# An antibody Fv against bacterial acyl carrier protein

This site on bacterial acyl carrier protein posed a mixed chemical problem: exposed methionine, leucine and aromatic side chains lay among carboxylates, which are costly to strip of water. A binder had to cover the former while accommodating the latter.

Target: MTPQDIREEILDILSDIAPDDDLSELQDDKSFREQMELDSMDFLDIVMELRKRHRIQIPEEDYPNLASMNSTVEYLEPRMKDIQKV

Starting Fv: VH: QVQLQQSGPRLVRPSQTLSLTCAISGDSVGAGRSAQSWIRQSPSRGLEWLGRTIYLGEWRNDYAVSVKSRITVNPDTSRNQFTLQLNSVTPEDTALYYCARWVSPLSRPDGSSHYWGQGTLVTVSS VL: QSALTQPASVSGSPGQSITISCTGTSSDVGFQDYVSWYQQHPDKAPKVLLYELNRRPSGVSSRFSGSKSGNTASLTISGLQAEDQADYHCSSLTNLLHYVFGGGTKLTVL

A model of the two together, with the target as the first chain:
């Protein structure tokens, strides 16, 4: 998946987790928590959906990389570059 | 109403495994988006989060760094409960042990529910 | 030794407001707004007063409010009542998505 494909995948996950939030103006360099109403389980939900959809196993020490769209896409790009978008 | 009922031994010998059970009534352990945690309390260290089992479409377990090598927390959906196993206990594991459950709805803000068990005092000594 | 620092005790008179602090680091209290506060009366389990910094569960008085500045969270109790005399604990989600607790604060209502 390309960085753009990964971004769209994360937006799809976020729309399922936080259906009341407007994602059309999400700023990629700001943290998700600054822009969305997320509880602590919502963050784990992102991690578990990536495992479920793409078998991506994210170690706990890497969770700080998933704070914003930019950092999340940057973290995932080398781990998902051979995965095709469905 | 939802209630958490704890059970387990009050005395455990050093080097043995401490096993506690938290039974849930009024709700299913795998219902909704939920976290099932164990917390202990001692006079010298206060409250300590030990670990949890989380249901978010599938089960996941997370453990505090201080006990990660010795702890297991598991759901038991057939008995509607969750358990704590803490291996190789020492007297420093003597504490009042609580189970706790947090249920988070998909929509925020007012659906969240927080529950605590009654507590079990566990003494580790010879 | 607790991960979060709280004063050992605070006191106030009925009708006054008091504030209890909870100081951590950028990896916990400063990470995001996932600070919780618990009230514990003697021989009772803790009861959640606030979660996600300032949200109140159903049935918790609006006299309890929460805030944060940097790495320090604060619980404010307004209109102190005798029944507020208890131990108060803070907790925070860490950037590993674990939880850490403060050492607890004994509130005395004079």
């Amino acid at each position: 998946m390309t960085p753009q494909d990964i971004r769209e995948e994360i937006l799809d996950i976020l729309s399922d987790i936080a259906p009341d939030d407007d994602l059309s103006e999400l700023q990629d360099d700001k943290s998700f928590r600054e822009q969305m109403e997320l509880d602590s389980m919502d963050f784990l939900d992102i991690v578990m959906e990536l495992r479920k959809r793409h078998r991506i196993q994210i170690p706990e020490e890497d969770y700080p990389n998933l704070a914003s769209m930019n950092s999340t896409v940057e973290y995932l790009e080398p781990r998902m570059k051979d995965i095709q978008k469905v | 109403q939802v209630q958490l009922q704890q059970s387990g031994p009050r005395l455990v010998r050093p080097s043995q495994t401490l096993s506690l059970t938290c039974a849930i009534s009024g709700d299913s352990v795998g219902a909704g988006r939920s976290a099932q945690s164990w917390i202990r309390q001692s006079p010298s260290r206060g409250l300590e989060w030990l670990g949890r089992t989380i249901y978010l479409g599938e089960w996941r377990n997370d453990y505090a760094v201080s006990v990660k090598s010795r702890i297991t927390v598991n759901p038991d959906t057939s008995r509607n409960q969750f358990t704590l196993q803490l291996n190789s206990v020492t007297p420093e594991d003597t504490a009042l042990y609580y189970c706790a459950r947090w249920v988070s709805p998909l929509s925020r803000p007012d659906g969240s529910s927080h529950y605590w068990g009654q507590g079990t005092l566990v003494t580790v000594s010879s | 030794q607790s991960a979060l620092t709280q004063p050992a005790s605070v006191s106030g008179s009925p009708g006054q407001s008091i504030t209890i602090s909870c100081t951590g680091t950028s990896s916990d209290v400063g990470f995001q707004d996932y600070v919780s506060w618990y009230q514990q009366h003697p021989d009772k389990a803790p009861k959640v007063l606030l979660y996600e910094l300032n949200r109140r569960p159903s049935g918790v008085s609006s006299r309890f409010s929460g805030s944060k500045s940097g790495n320090t969270a604060s619980l404010t109790i307004s209109g102190l009542q005798a029944e507020d005399q208890a131990d108060y604990h803070c907790s925070s989600l860490t950037n590993l998505l674990h939880y850490v607790f403060g050492g607890g604060t004994k509130l005395t209502v004079l």

Nothing was measured in the lab; both structures and outcomes were computed. Binder residues carry H: or L: for the heavy or light chain, and target residues have no prefix. Numbering is sequential along each chain. The baseline means the best design at the time.

## CDR-H3 and the target's aspartates

H:P109R replaced a CDR-H3 proline that had no stable contact with the target. It counted as a predicted upgrade and became the baseline. The arginine made no stable contact either, but neighbouring H:Arg108 gained a salt bridge to Asp42, so removing the proline may have let the loop settle differently.

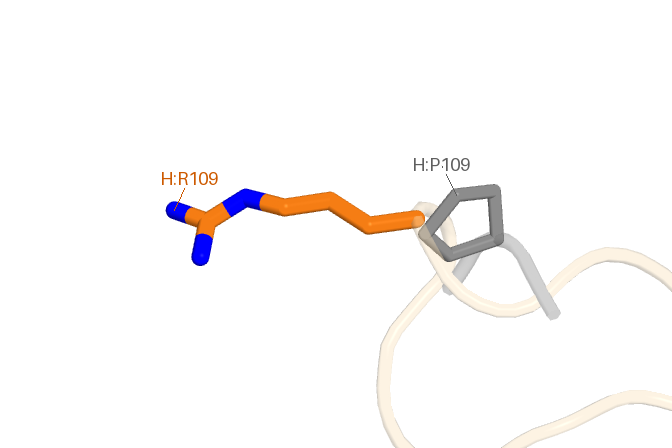
H:P109R, with the old side chain gray and the new one orange; target residues, blue in close-ups, were too distant to draw. Here and below, any dashes link polar atoms that lie close in one sampled model; the discussion ignores those that don't recur across predictions.

H:R33Y/H:S104R changed a CDR-H1 arginine that bridged Asp39, Asp42 and Asp45, and a CDR-H3 serine hydrogen-bonded to Asp39; both also touched Met41. This mutant was modelled as a weaker binder than the baseline and was dropped. H:Tyr33 kept Met41 and hydrogen-bonded to Asp45, while H:Arg104 paired with Asp39 and Asp42. The relocated charge apparently could not replace the original arrangement.

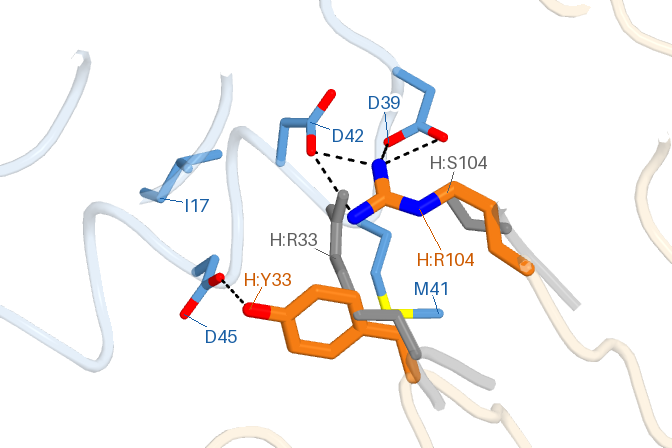
H:R33Y/H:S104R with target Asp39, Met41, Asp42 and Asp45.

H:W102Y/L:E52I altered a CDR-H3 tryptophan lying against Asp39 and Met41, and a CDR-L2 glutamate near the like-charged Asp39. The predicted hold on the target loosened, and neither change was kept. H:Tyr102 hydrogen-bonded to Asp39 and still met Met41, and L:Ile52 touched Asp39, but H:Arg108 traded Asp39 for Asp21. Losing the larger ring may have outweighed any relief of repulsion.

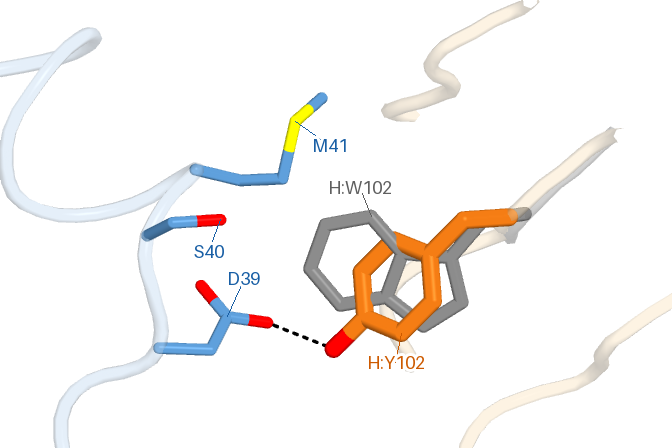
H:W102Y with target Asp39, Ser40 and Met41.

## The light-chain loops and the target's hydrophobic patch

L:L97V shortened a CDR-L3 leucine that rested on Phe43, Leu44 and Tyr63. The result was a gain in predicted affinity, and the change was carried forward. Valine touched Glu60 and Tyr63, H:Arg60 gained a salt bridge to Glu60, and L:Phe31 reached Pro64. The smaller side chain probably let the surrounding loops seat better.

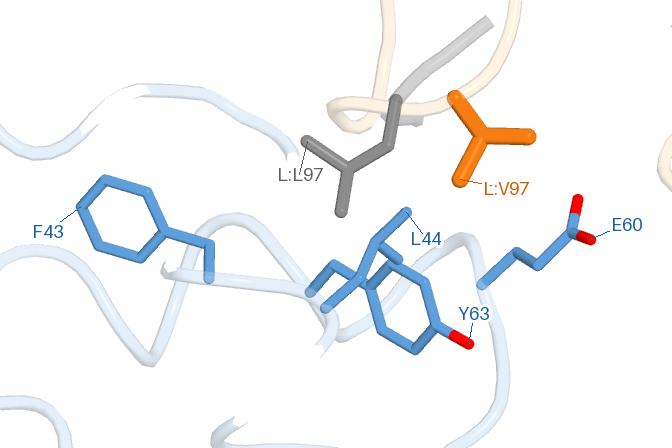
L:L97V with target Phe43, Leu44, Glu60 and Tyr63.

L:Q32A trimmed a CDR-L1 glutamine that leaned on the target's Arg33. The prediction was essentially no effect on binding, so the baseline stayed. Alanine had no lasting contact, suggesting that the glutamine had contributed little.

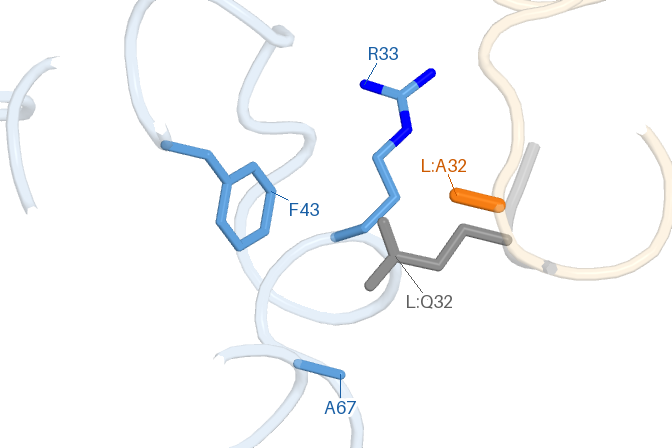
L:Q32A with target Arg33, Phe43 and Ala67.

H:A35V/L:V97F enlarged a CDR-H1 alanine that grazed Met41 and the valine beside Glu60 and Tyr63. The pair was a predicted downgrade and was set aside. H:Val35 pressed on Met41 and L:Phe97 on Phe43 and Leu44, while H:Arg60 lost its bridge to Glu60. Bulk at L:97 may have undone the earlier seating, though neither change was tested alone.

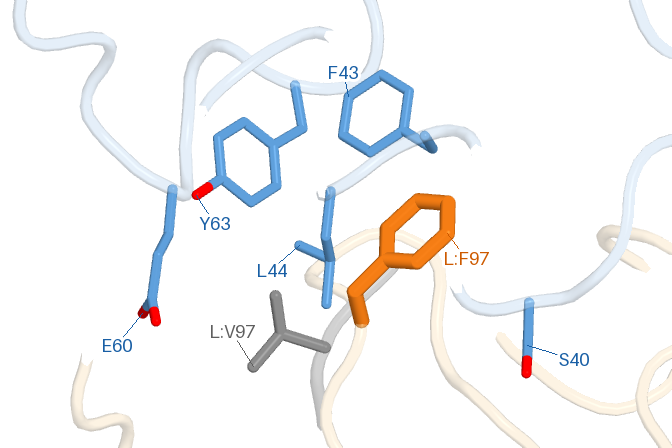
L:V97F with target Phe43, Leu44, Glu60 and Tyr63.

H:L56K/H:R108L replaced a CDR-H2 leucine covering Met41, Leu44 and Met48, and the CDR-H3 arginine then paired with Asp42. Against the baseline, it was computed to be a far weaker binder and was discarded. H:Lys56 bridged to Asp45 and kept Met41 but left Leu44 and Met48, and H:Leu108 touched Glu37. The new ion pair probably could not repay the lost nonpolar cover and arginine bridge.

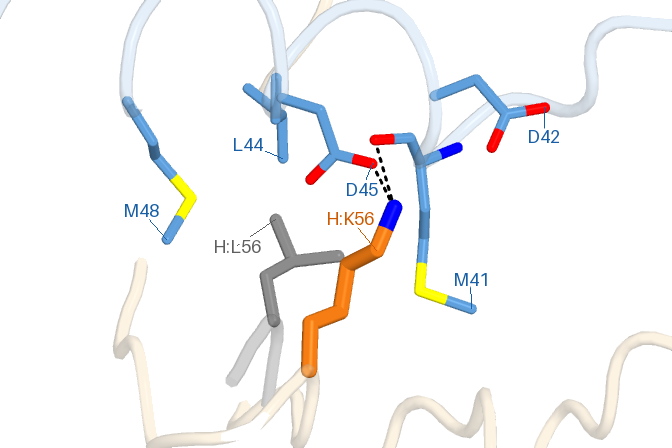
H:L56K with target Met41, Leu44, Asp45 and Met48.

L:V97K put a positive charge where valine touched Glu60 and Tyr63. The modelled hold loosened greatly, and valine stayed. Lysine touched Tyr63 without pairing with Glu60, and H:Arg60 lost its own bridge to that glutamate. A nearby acid was apparently not enough to compensate for confining a charge here.

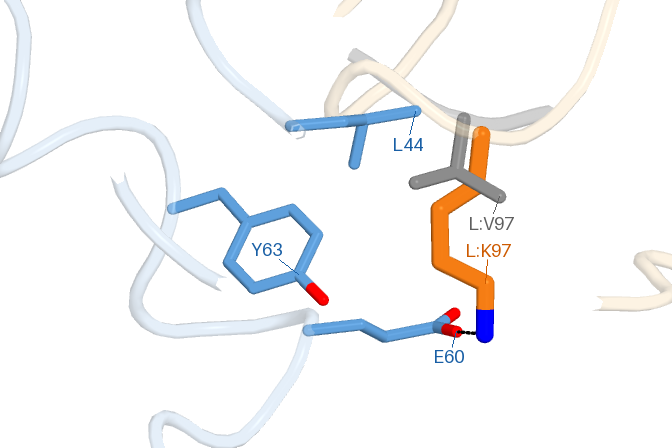
L:V97K with target Leu44, Glu60 and Tyr63.

H:R60I/L:Q32W exchanged the CDR-H2 arginine that contacted Met48, Glu60 and Tyr63, along with the glutamine on the target's Arg33. Predicted affinity rose, and both changes entered the baseline. H:Ile60 kept only Met48, L:Trp32 lay against Tyr63 and Pro64, and L:Glu52 gained a backbone hydrogen bond with Arg33. Tryptophan generally packs well against such rings, which may have helped, but the gain could only be assigned to the pair.

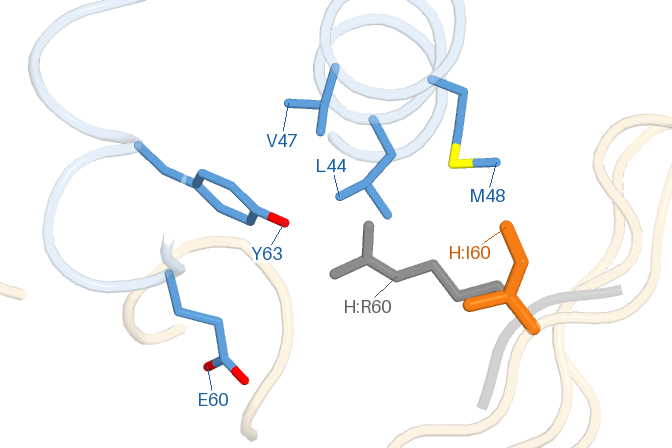
H:R60I with target Leu44, Met48, Glu60 and Tyr63.

## Around the target's Asp39

H:S104N/H:S112G changed two CDR-H3 serines: the first hydrogen-bonded to Asp39 and touched Met41, and the second only brushed Asp39. The prediction was sharply reduced binding, so both serines remained. H:Asn104 kept the hydrogen bond but lost Met41, and H:Gly112 made no stable contact. These modest differences did not explain so large a loss.

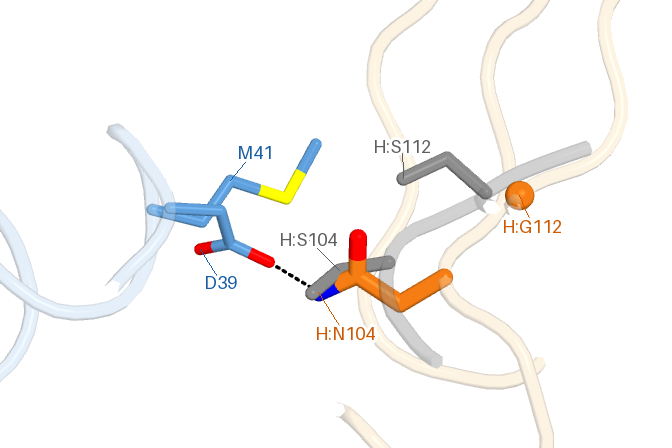
H:S104N/H:S112G with target Asp39 and Met41.

H:R33L/L:V97K replaced the arginine spanning Asp39, Asp42 and Asp45, and the valine on Glu60 and Tyr63. It amounted to a severe predicted downgrade and was not kept. The mutant could not be placed reliably on the target, so its contacts were unknown. L:V97K had already been very damaging alone, leaving the share of H:R33L unclear.

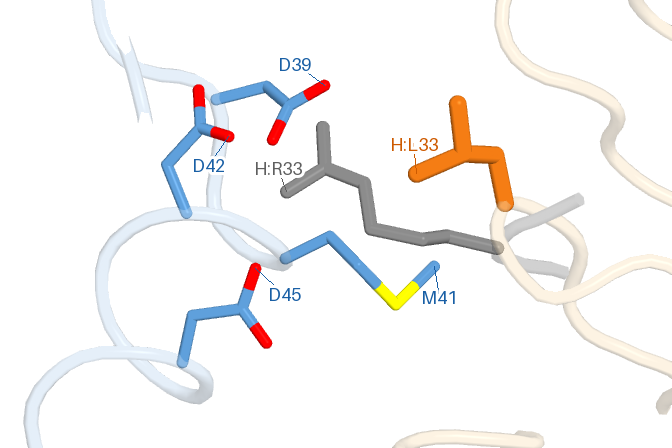
H:R33L, with the mutant laid onto the earlier design's pose beside target Asp39, Met41, Asp42 and Asp45.

L:Y34L removed a CDR-L1 tyrosine that touched the target's Arg33, Asp39, Ser40 and Phe43 and hydrogen-bonded to the Leu38 backbone. This mutant was predicted to be much the weaker binder, and tyrosine was retained. Leucine reached only Ser40, and L:Asp33 and L:Glu52 lost their salt bridges to Arg33. The ring and its hydroxyl seemed to organize this whole corner.

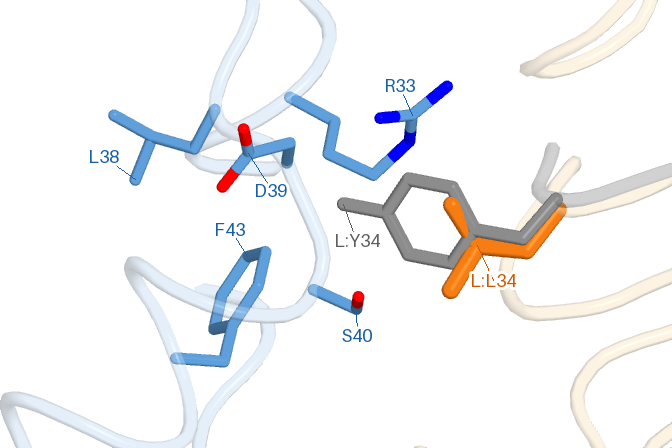
L:Y34L with target Arg33, Leu38, Asp39, Ser40 and Phe43.

## The flanks of the site

H:I60F placed an aromatic ring where isoleucine touched Met48. The predicted hold was about the same, and isoleucine stayed. Phenylalanine also touched only Met48, so its extra surface apparently found nothing more to cover.

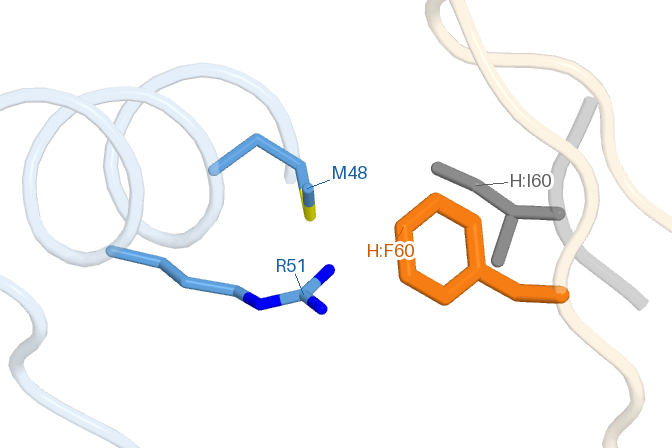
H:I60F with target Met48 and Arg51.

H:R108Y replaced an arginine that by now rested on Ala18, bridged to Asp21 and hydrogen-bonded to the Met36 backbone. Predicted affinity fell steeply, and the change was dropped. Tyrosine found no lasting partner, probably because it lacked the charge and flexible reach of arginine.

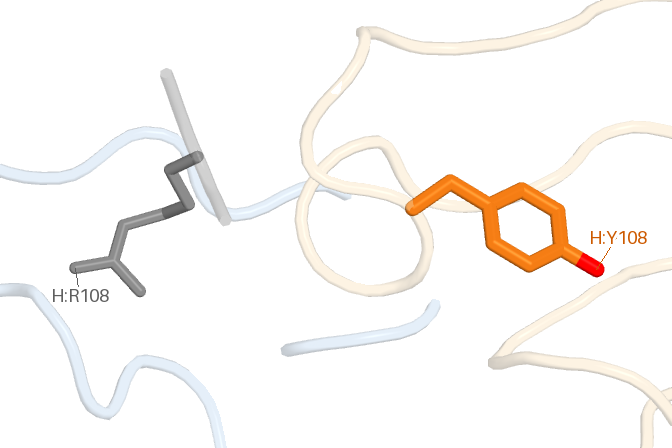
H:R108Y, with the old binder laid onto the new pose and no target residue close enough to draw.

L:R55K swapped a CDR-L2 arginine that only skimmed Glu37. The computed call was no real change in binding, and the baseline stood. Lysine formed a salt bridge with Glu37 but also approached the target's Arg33, so attraction and repulsion may have cancelled.

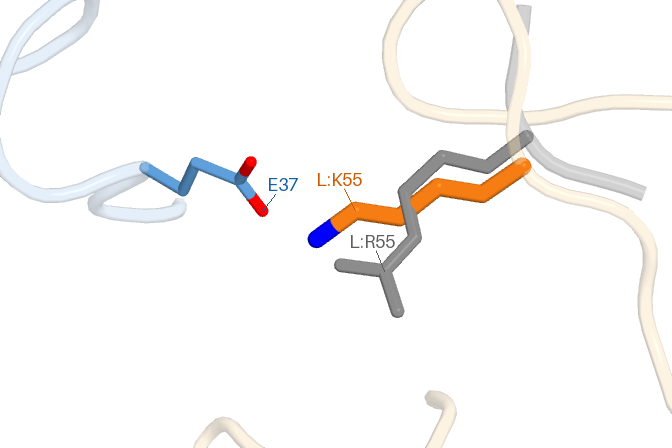
L:R55K with target Glu37.

L:V97Y put a large ring in place of the valine contacting Glu60 and Tyr63. It was a major predicted downgrade and was rejected. Tyrosine lay on Phe43, Leu44 and Tyr63, while L:Trp32 lost Pro64 and L:Asn95 lost Glu60. As with leucine and phenylalanine, reaching Phe43 and Leu44 from here seemed to cost better contacts elsewhere.

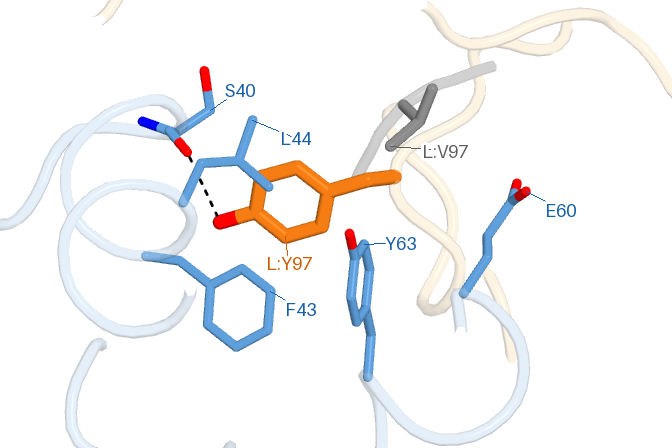
L:V97Y with target Phe43, Leu44, Glu60 and Tyr63.

## The whole interface

The best design carried H:R60I/H:P109R/L:Q32W/L:L97V. It was predicted to bind far better than the starting Fv, with a confidently modelled interface.

Final Fv: VH: QVQLQQSGPRLVRPSQTLSLTCAISGDSVGAGRSAQSWIRQSPSRGLEWLGRTIYLGEWINDYAVSVKSRITVNPDTSRNQFTLQLNSVTPEDTALYYCARWVSPLSRRDGSSHYWGQGTLVTVSS VL: QSALTQPASVSGSPGQSITISCTGTSSDVGFWDYVSWYQQHPDKAPKVLLYELNRRPSGVSSRFSGSKSGNTASLTISGLQAEDQADYHCSSLTNLVHYVFGGGTKLTVL

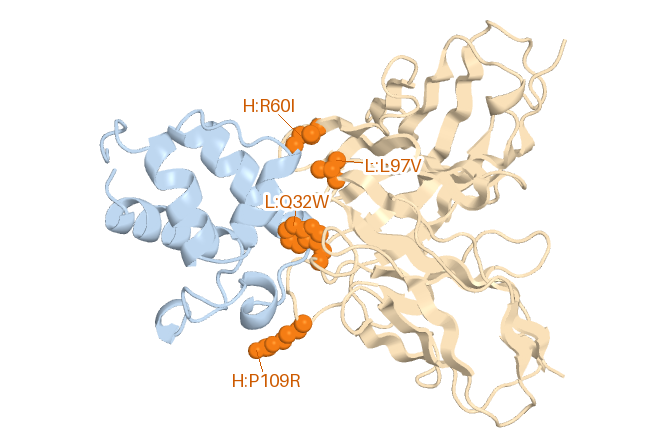
The final complex, with the target pale blue, the binder pale orange and side chains that differ from the start as orange spheres.

The predictions favored arginines facing the target's acids: H:Arg33 at Asp39, Asp42 and Asp45, and H:Arg108 near Asp21, with arginine preferred to proline at H:109. They also favored keeping H:Leu56, H:Trp102 and the small hydrogen-bonding H:Ser104 around Met41, although these, like H:Arg33, were only changed in pairs. On the light chain, they favored tyrosine at L:34 for its ring and hydrogen bond, and compact, nonpolar valine at L:97. Tryptophan at L:32 was favored together with a hydrophobic residue at H:60, where isoleucine and phenylalanine served about equally. The changes to avoid were aromatic bulk or lysine at L:97, loss of L:Tyr34 or H:Arg108, and probably any trade of hydrophobic cover on Met41 and Leu44 for a polar contact.